# Minibinder mutations against a treble clef zinc finger protein

The target is a treble clef zinc finger domain-containing protein from Bacillota.

Target sequence: MYNDLQTQNPTLAQEWDYTKNGDMTPDAFTANSGKKVWWKCSNGHSWQATIDHRNKGRGCPYCAGRYVISGENDLQTRNPVLASEWNQEKNRDLTPANVLPNTNKKVWWKCSKGHEWQATINSRNRGNGCPFCSGRKKTTSL

Starting binder sequence: SFDYDEYLDEILDEMQENGGISVEEYFALDDFMDRLEERYGENADSAEMRRRVRRFVRRLLEARRRRRQ

Predicted complex (target, then binder):
């Protein structure tokens, strides 16, 4: 049959994890199969996904950079100096270990002088600092 | 009718804008969506499926809070 995954999408079939899939092979399934099987990307990550989702273009979740991998791509790991200004009391369930540095989420910060403000994680990661220390905003007397 | 892939993408986009989602949470959500589709199919009631997915997402976020120091 010429409609099997190996024939129709040989590049994708190269990511088939033969070790974890056992007797299942890419020539035994159509490219639109709902069968969940093991894949291995060129960077060595292994995961399960349905054949049809892979054929539609869903890639390796680890390589996409879209999901937090604690201890690898999170803010605490990638920018610990910035993470030290995280206002944990005001940010509740968000921590530097469970967010990405490029995320647009507006969160609370506290600088070494005690100023508190909101800014997006992405803006802070790009280098925008405390607006009160820079003089962009005036400190209100408390 | 209900489009499971489209709604999964909508949820993932929302979670990315709200600080992100862990790779473990992604796999849990993806697996839940696959099981929901297997059980109810494409002709499922959209409002009911959205409610079930939102409830599952709340449980993921509650589990995230319990992992906080």
């Amino acid at each position: 049959m010429y409609n099997d995954l190996q024939t129709q999408n040989p590049t994708l079939a190269q990511e088939w994890d033969y070790t974890k899939n056992g007797d299942m092979t890419p020539d035994a399934f159509t490219a639109n199969s709902g069968k969940k099987v093991w894949w291995k990307c060129s960077n060595g990550h292994s995961w399960q996904a349905t054949i049809d989702h892979r054929n539609k273009g869903r890639g390796c979740p680890y390589c996409a950079g879209r999901y937090v991998i604690s201890g690898e791509n999170d803010l605490q790991t990638r920018n610990p100096v910035l993470a030290s200004e995280w206002n944990q009391e005001k940010n509740r369930d968000l921590t530097p270990a469970n967010v990405l540095p490029n995320t647009n989420k507006k969160v609370w910060w506290k600088c070494s002088k005690g100023h508190e403000w909101q800014a997006t994680i992405n803006s802070r990661n790009r280098g925008n600092g405390c607006p009160f220390c820079s003089g962009r905003k005036k400190t209100t007397s408390l | 009718s209900f489009d499971y892939d489209e709604y999964l993408d909508e949820i993932l986009d929302e979670m990315q804008e709200n600080g992100g989602i862990s790779v473990e949470e992604y796999f849990a959500l993806d697996d839940f969506m696959d099981r929901l589709e297997e059980r109810y199919g494409e002709n499922a009631d959209s409002a009911e499926m959205r409610r079930r997915v939102r409830r599952f997402v709340r449980r993921l976020l509650e589990a995230r809070r319990r992992r906080r120091q």

All structures and binding outcomes described here are computed, and none has been measured.

## The binder's first loop

The first round makes the mutation I21T. The binder's loop residue Ile21 rests against the target's Tyr67 and forms a main-chain hydrogen bond with its Val68. The variant is predicted to fall far short of the baseline, the best design so far. It has no reliable binding mode, perhaps because threonine is too short and polar to cover the tyrosine ring.

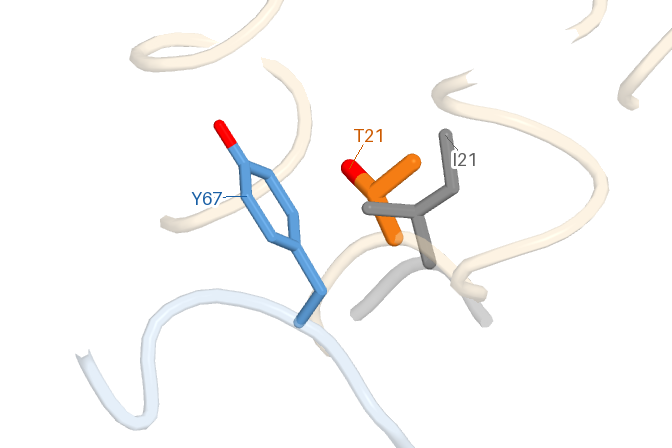
I21T beside the target's Tyr67, with the old side chain gray, the new one orange and target residues blue. The close-ups each come from a single predicted structure, whose polar contacts are dashed; the text counts only contacts that most of the models share.

Consider G19A with I21A, which replaces the same isoleucine and a loop glycine that grazes the target around Val99, Thr103 and Lys105. Predicted affinity drops sharply, and the complex becomes uncertain. Lost contact with Tyr67 or a stiffer loop could be responsible.

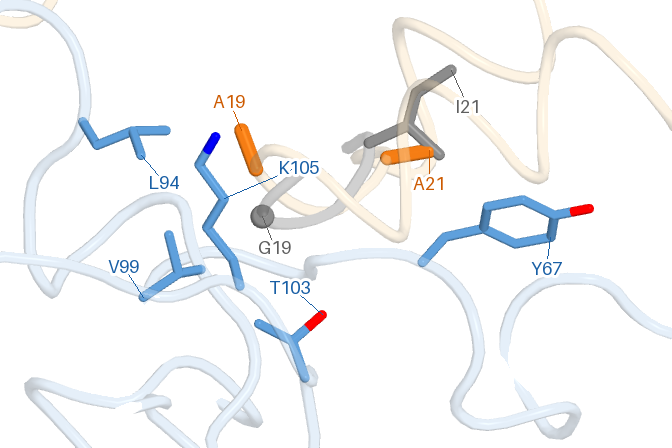
G19A and I21A, overlaid on the earlier pose, with the target's Tyr67, Leu94, Val99, Thr103 and Lys105.

## The first two helices

D5Y and L8F both alter helix 1. Asp5 hydrogen-bonds to the target's His53 and pairs with its Lys56, while Leu8 only brushes its Arg58. Together they produce tighter predicted binding and enter the baseline. Tyr5 lies against His53, Lys56 and Arg58, hydrogen-bonding to the last through the backbone, and Phe8 also meets Arg58. Aromatic rings suit such flat or long basic side chains, which may outweigh the loss of the salt bridge and of the binder's Gln16 bond to target Thr103.

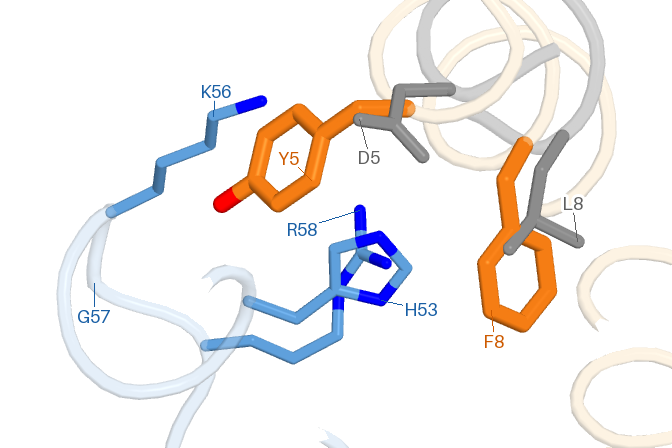
D5Y and L8F with the target's His53, Lys56, Gly57 and Arg58.

S22W changes a loop serine in light contact with the target's Tyr67 and Val68, while D30T replaces a helix 2 aspartate paired with its Lys36. The predicted change is a large decrease in binding. No convincing complex emerges, and this round cannot separate added bulk from lost charge.

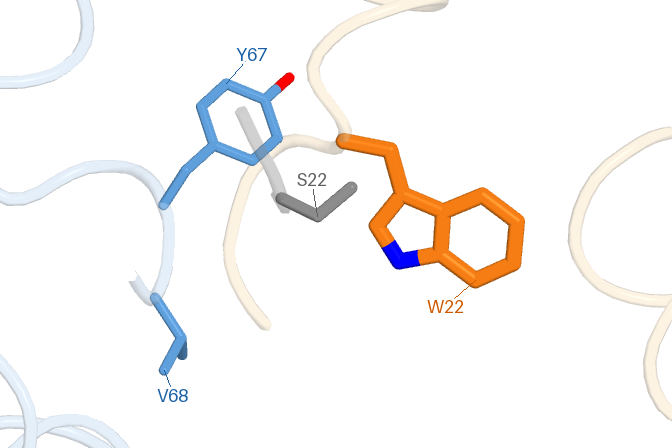
S22W beside the target's Tyr67 and Val68.

Y26D replaces a helix 2 tyrosine that sits against the target's Pro61 and Tyr67. Modelling suggests that it greatly loosens binding. The binder finds no dependable position, probably because a small charged group cannot replace a ring on this nonpolar surface.

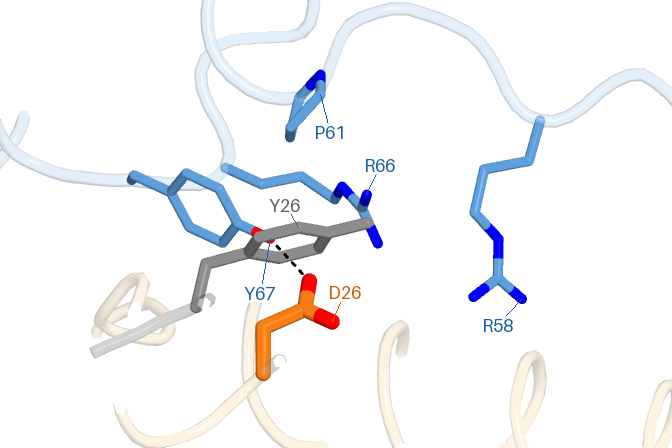
Y26D with the target's Arg58, Pro61, Arg66 and Tyr67.

## Around the target's Tyr67 and Asp93

I21L revisits the loop contact with Tyr67, accompanied by R64M in helix 3, where the arginine skims the target's Asp93, Leu94 and Asn98. This binder is expected to underperform the baseline badly. Leu21 keeps the main-chain bond to Val68 but loses Tyr67, and Met64 makes no lasting contact. The binder's Asp9 and Leu12 gain contacts around target Arg66, while its Asp31 and Arg68 lose target Lys36 and Thr95, respectively. Side-chain shape may therefore matter at position 21, although R64M could contribute.

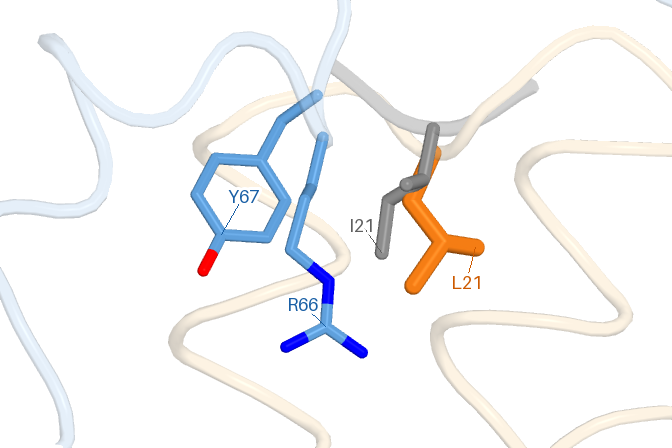
I21L beside the target's Arg66 and Tyr67.

F8W and Q16R change helix 1 residues that lean on the target's Arg58 and Arg66, respectively. Computed affinity is much lower, with no trustworthy pose. Tryptophan may be too large, or the new arginine may repel Arg66.

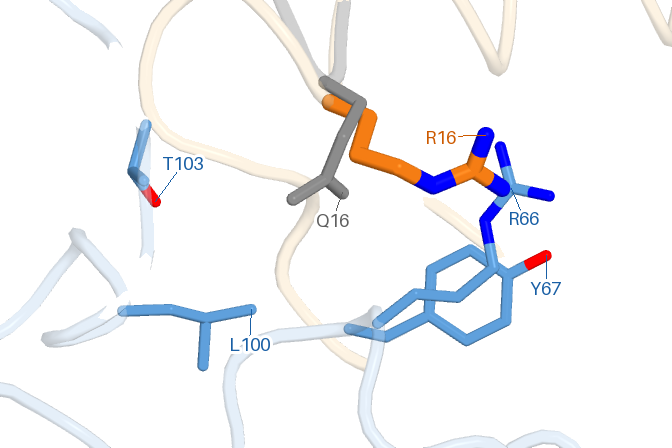
Q16R, overlaid on the earlier pose, with the target's Arg66, Tyr67, Leu100 and Thr103.

R68N shortens a residue near the end of helix 3 that touches the target's Thr95. It yields tighter predicted binding and joins the baseline. Asn68 still meets Thr95 and adds a hydrogen bond to the backbone of target Asp93, suggesting that a compact amide fits this loop better than a long, flexible arginine.

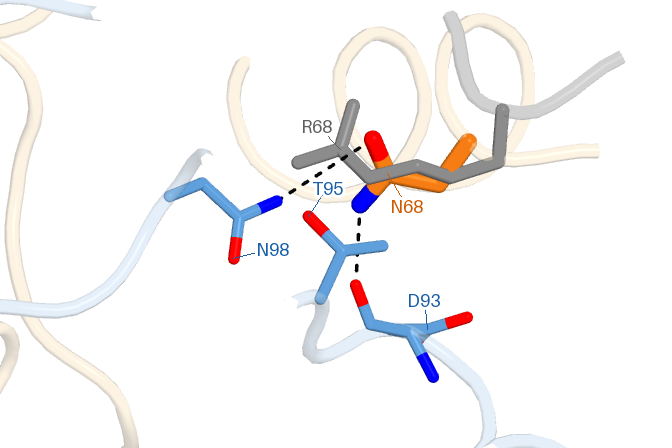
R68N with the target's Asp93, Thr95 and Asn98.

## Contacts with the target's His53, Lys56 and Lys36

Y5Q replaces the helix 1 tyrosine that lies across the target's His53, Lys56 and Arg58 and hydrogen-bonds to the latter two. The computed result is a steep decrease in binding. The complex is poorly defined, plausibly because glutamine offers neither tyrosine's broad ring nor the original aspartate's charge.

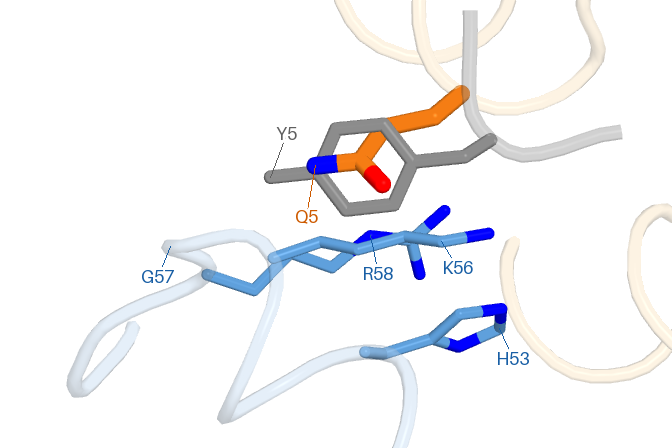
Y5Q with the target's His53, Lys56, Gly57 and Arg58.

Y5N replaces that tyrosine again, and D34R reverses a helix 2 charge paired with the target's Lys36. The model indicates much looser binding and gives no firm placement. Losing the ring may suffice, though an arginine facing lysine is also likely to be unfavorable.

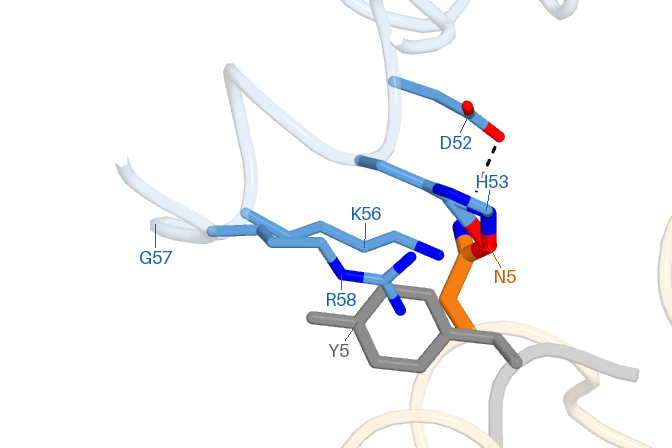
Y5N with the target's Asp52, His53, Lys56, Gly57 and Arg58.

Y5D restores the starting residue in place of the same tyrosine, while D30S removes another partner of the target's Lys36. The variant is predicted to trail the baseline by a wide margin, with no credible pose. Since the starting design docks with Asp5, the lost charge at position 30 may well contribute.

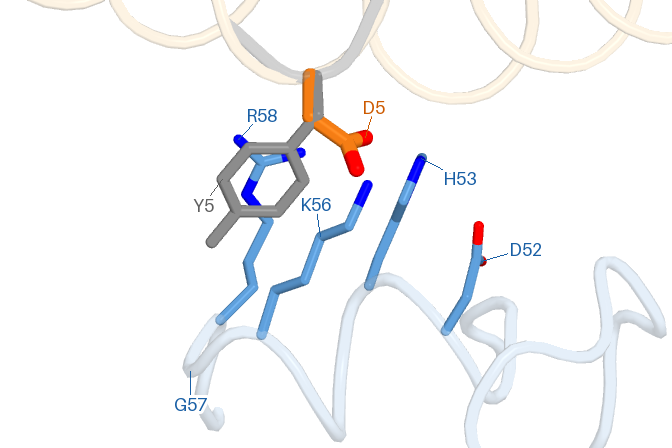
Y5D, overlaid on the earlier pose, with the target's Asp52, His53, Lys56, Gly57 and Arg58.

Now consider D30T alone, which isolates the aspartate bridging to the target's Lys36. Predicted affinity is greatly reduced, and the binding mode is again unresolved. A hydroxyl apparently cannot substitute for this charge, which could also account for the earlier results with threonine or serine here.

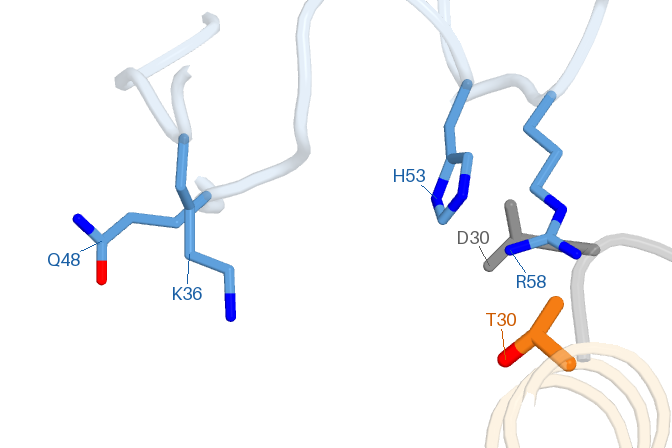
D30T with the target's Lys36, Gln48, His53 and Arg58.

## The target's Arg66 and Lys105

L12D changes a helix 1 leucine that only just reaches the target's Arg66 and Tyr67. It brings tighter modelled binding and is carried forward. Asp12 forms a salt bridge with Arg66 and both touches and hydrogen-bonds to Tyr67, so a carboxylate seems to exploit polar groups that leucine leaves unused.

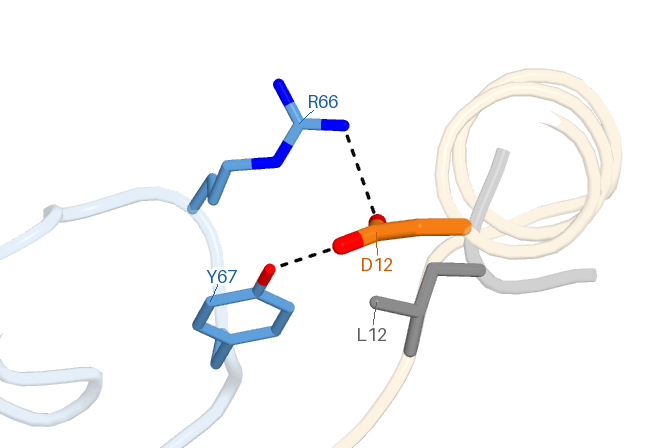
L12D beside the target's Arg66 and Tyr67.

D13S removes the neighboring helix 1 charge, also paired with the target's Arg66. Essentially no change in binding is predicted, and the baseline keeps Asp13. Ser13 has no persistent target contact, but Asp12 may already satisfy the arginine.

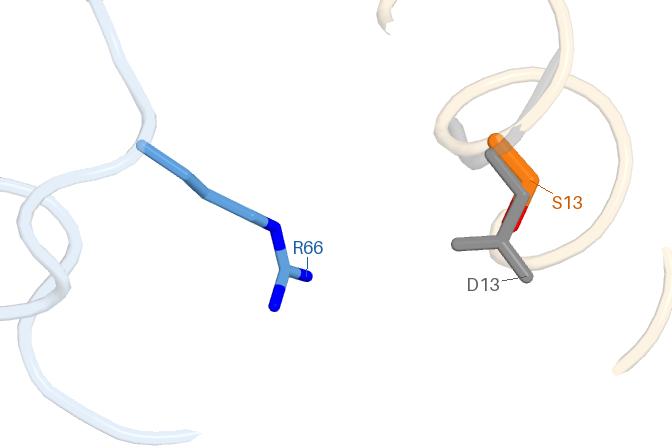
D13S beside the target's Arg66.

E17F replaces a helix 1 glutamate that glances off the target's Lys105, and D31P replaces a helix 2 aspartate paired with its Lys36. The calculations suggest far looser binding, without a settled pose. Proline removes a salt bridge and probably distorts the helix, but E17F cannot be excluded as a cause.

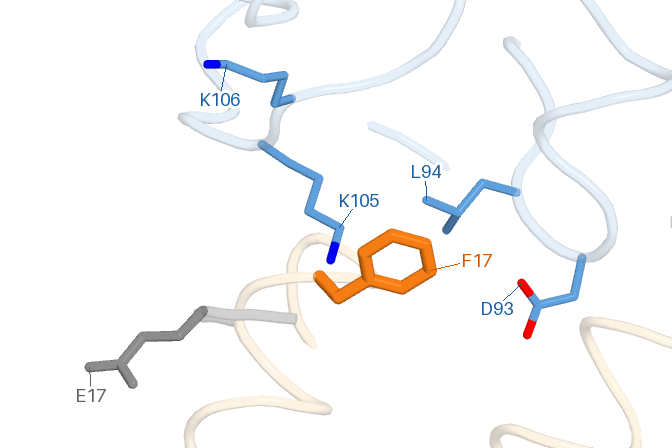
E17F, overlaid on the earlier pose, with the target's Asp93, Leu94, Lys105 and Lys106.

## The target's nonpolar patch

I21M changes the loop residue on the target's Tyr67, and V23I enlarges a helix 2 valine touching its Pro61, Tyr62 and Ile69. Both old residues form main-chain bonds with target Val68. This binder is predicted to outbind the baseline and replaces it. Those bonds persist, Met21 holds Tyr67 as leucine did not, and Ile23 adds Tyr67 to valine's contacts. The binder's Tyr5 and Glu37 also gain hydrogen bonds, to the target's Arg58 backbone and His53 respectively. Fuller packing is a likely explanation, though neither mutation can be credited alone.

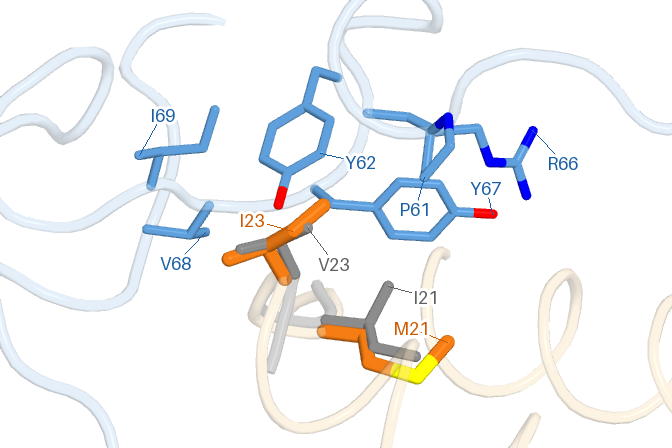
V23I and I21M with the target's Pro61, Tyr62, Arg66, Tyr67, Val68 and Ile69.

I23D and Y26V alter that isoleucine and the helix 2 tyrosine that shares the target's Pro61 and Tyr67 with it. Expected affinity falls steeply, and no reliable complex forms in the model. Placing a charge on the nonpolar patch and removing a ring from it could each be costly.

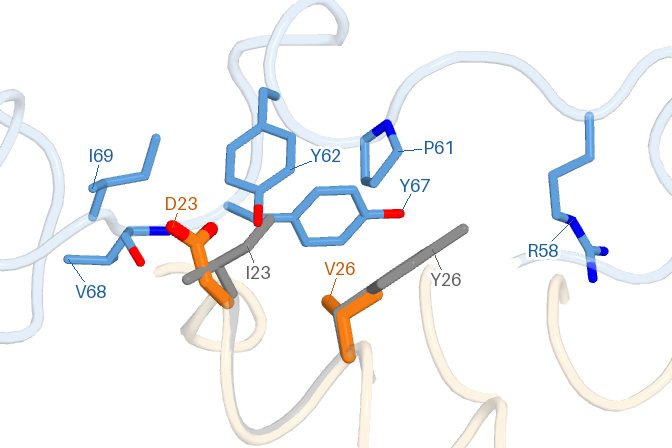
I23D and Y26V, overlaid on the earlier pose, with the target's Arg58, Pro61, Tyr62, Tyr67, Val68 and Ile69.

## What the target asks of a binder

The best design carries D5Y, L8F, L12D, I21M, V23I and R68N, and is predicted to bind far better than the starting design.

Final binder sequence: SFDYYEYFDEIDDEMQENGGMSIEEYFALDDFMDRLEERYGENADSAEMRRRVRRFVRRLLEARRRRNQ

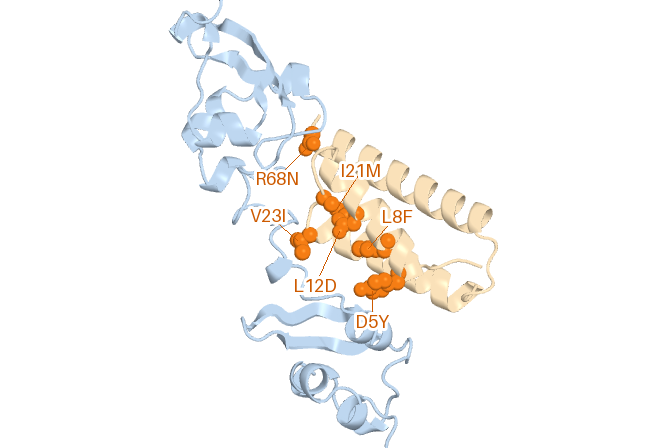
The whole final complex, with the target pale blue, the binder pale orange and side chains that differ from the start as orange spheres.

The predictions favor a hydrophobic center, with the binder's Met21, Ile23, Tyr26 and untested Phe27 covering the target's Trp47, Pro61, Tyr62, Tyr67 and Ile69, and main-chain bonds securing its Val68. They also favor the binder's aromatic Tyr5 and Phe8 against the target's His53, Lys56 and Arg58, and its compact Asn68 beside target Asp93 and Thr95.

Around this center, the models prefer acidic binder residues: Asp12 for the target's Arg66, and Asp30, Asp31 and Asp34 for its Lys36. Only Asp30 of that trio is tested alone, while the binder's Asp13 appears dispensable. The predictions argue against small or polar side chains at binder positions 21, 23 and 26, giving up the ring at position 5, and neutralizing position 30. Less certainly, they discourage proline within helix 2 and positive charges facing the target's Lys36 or Arg66.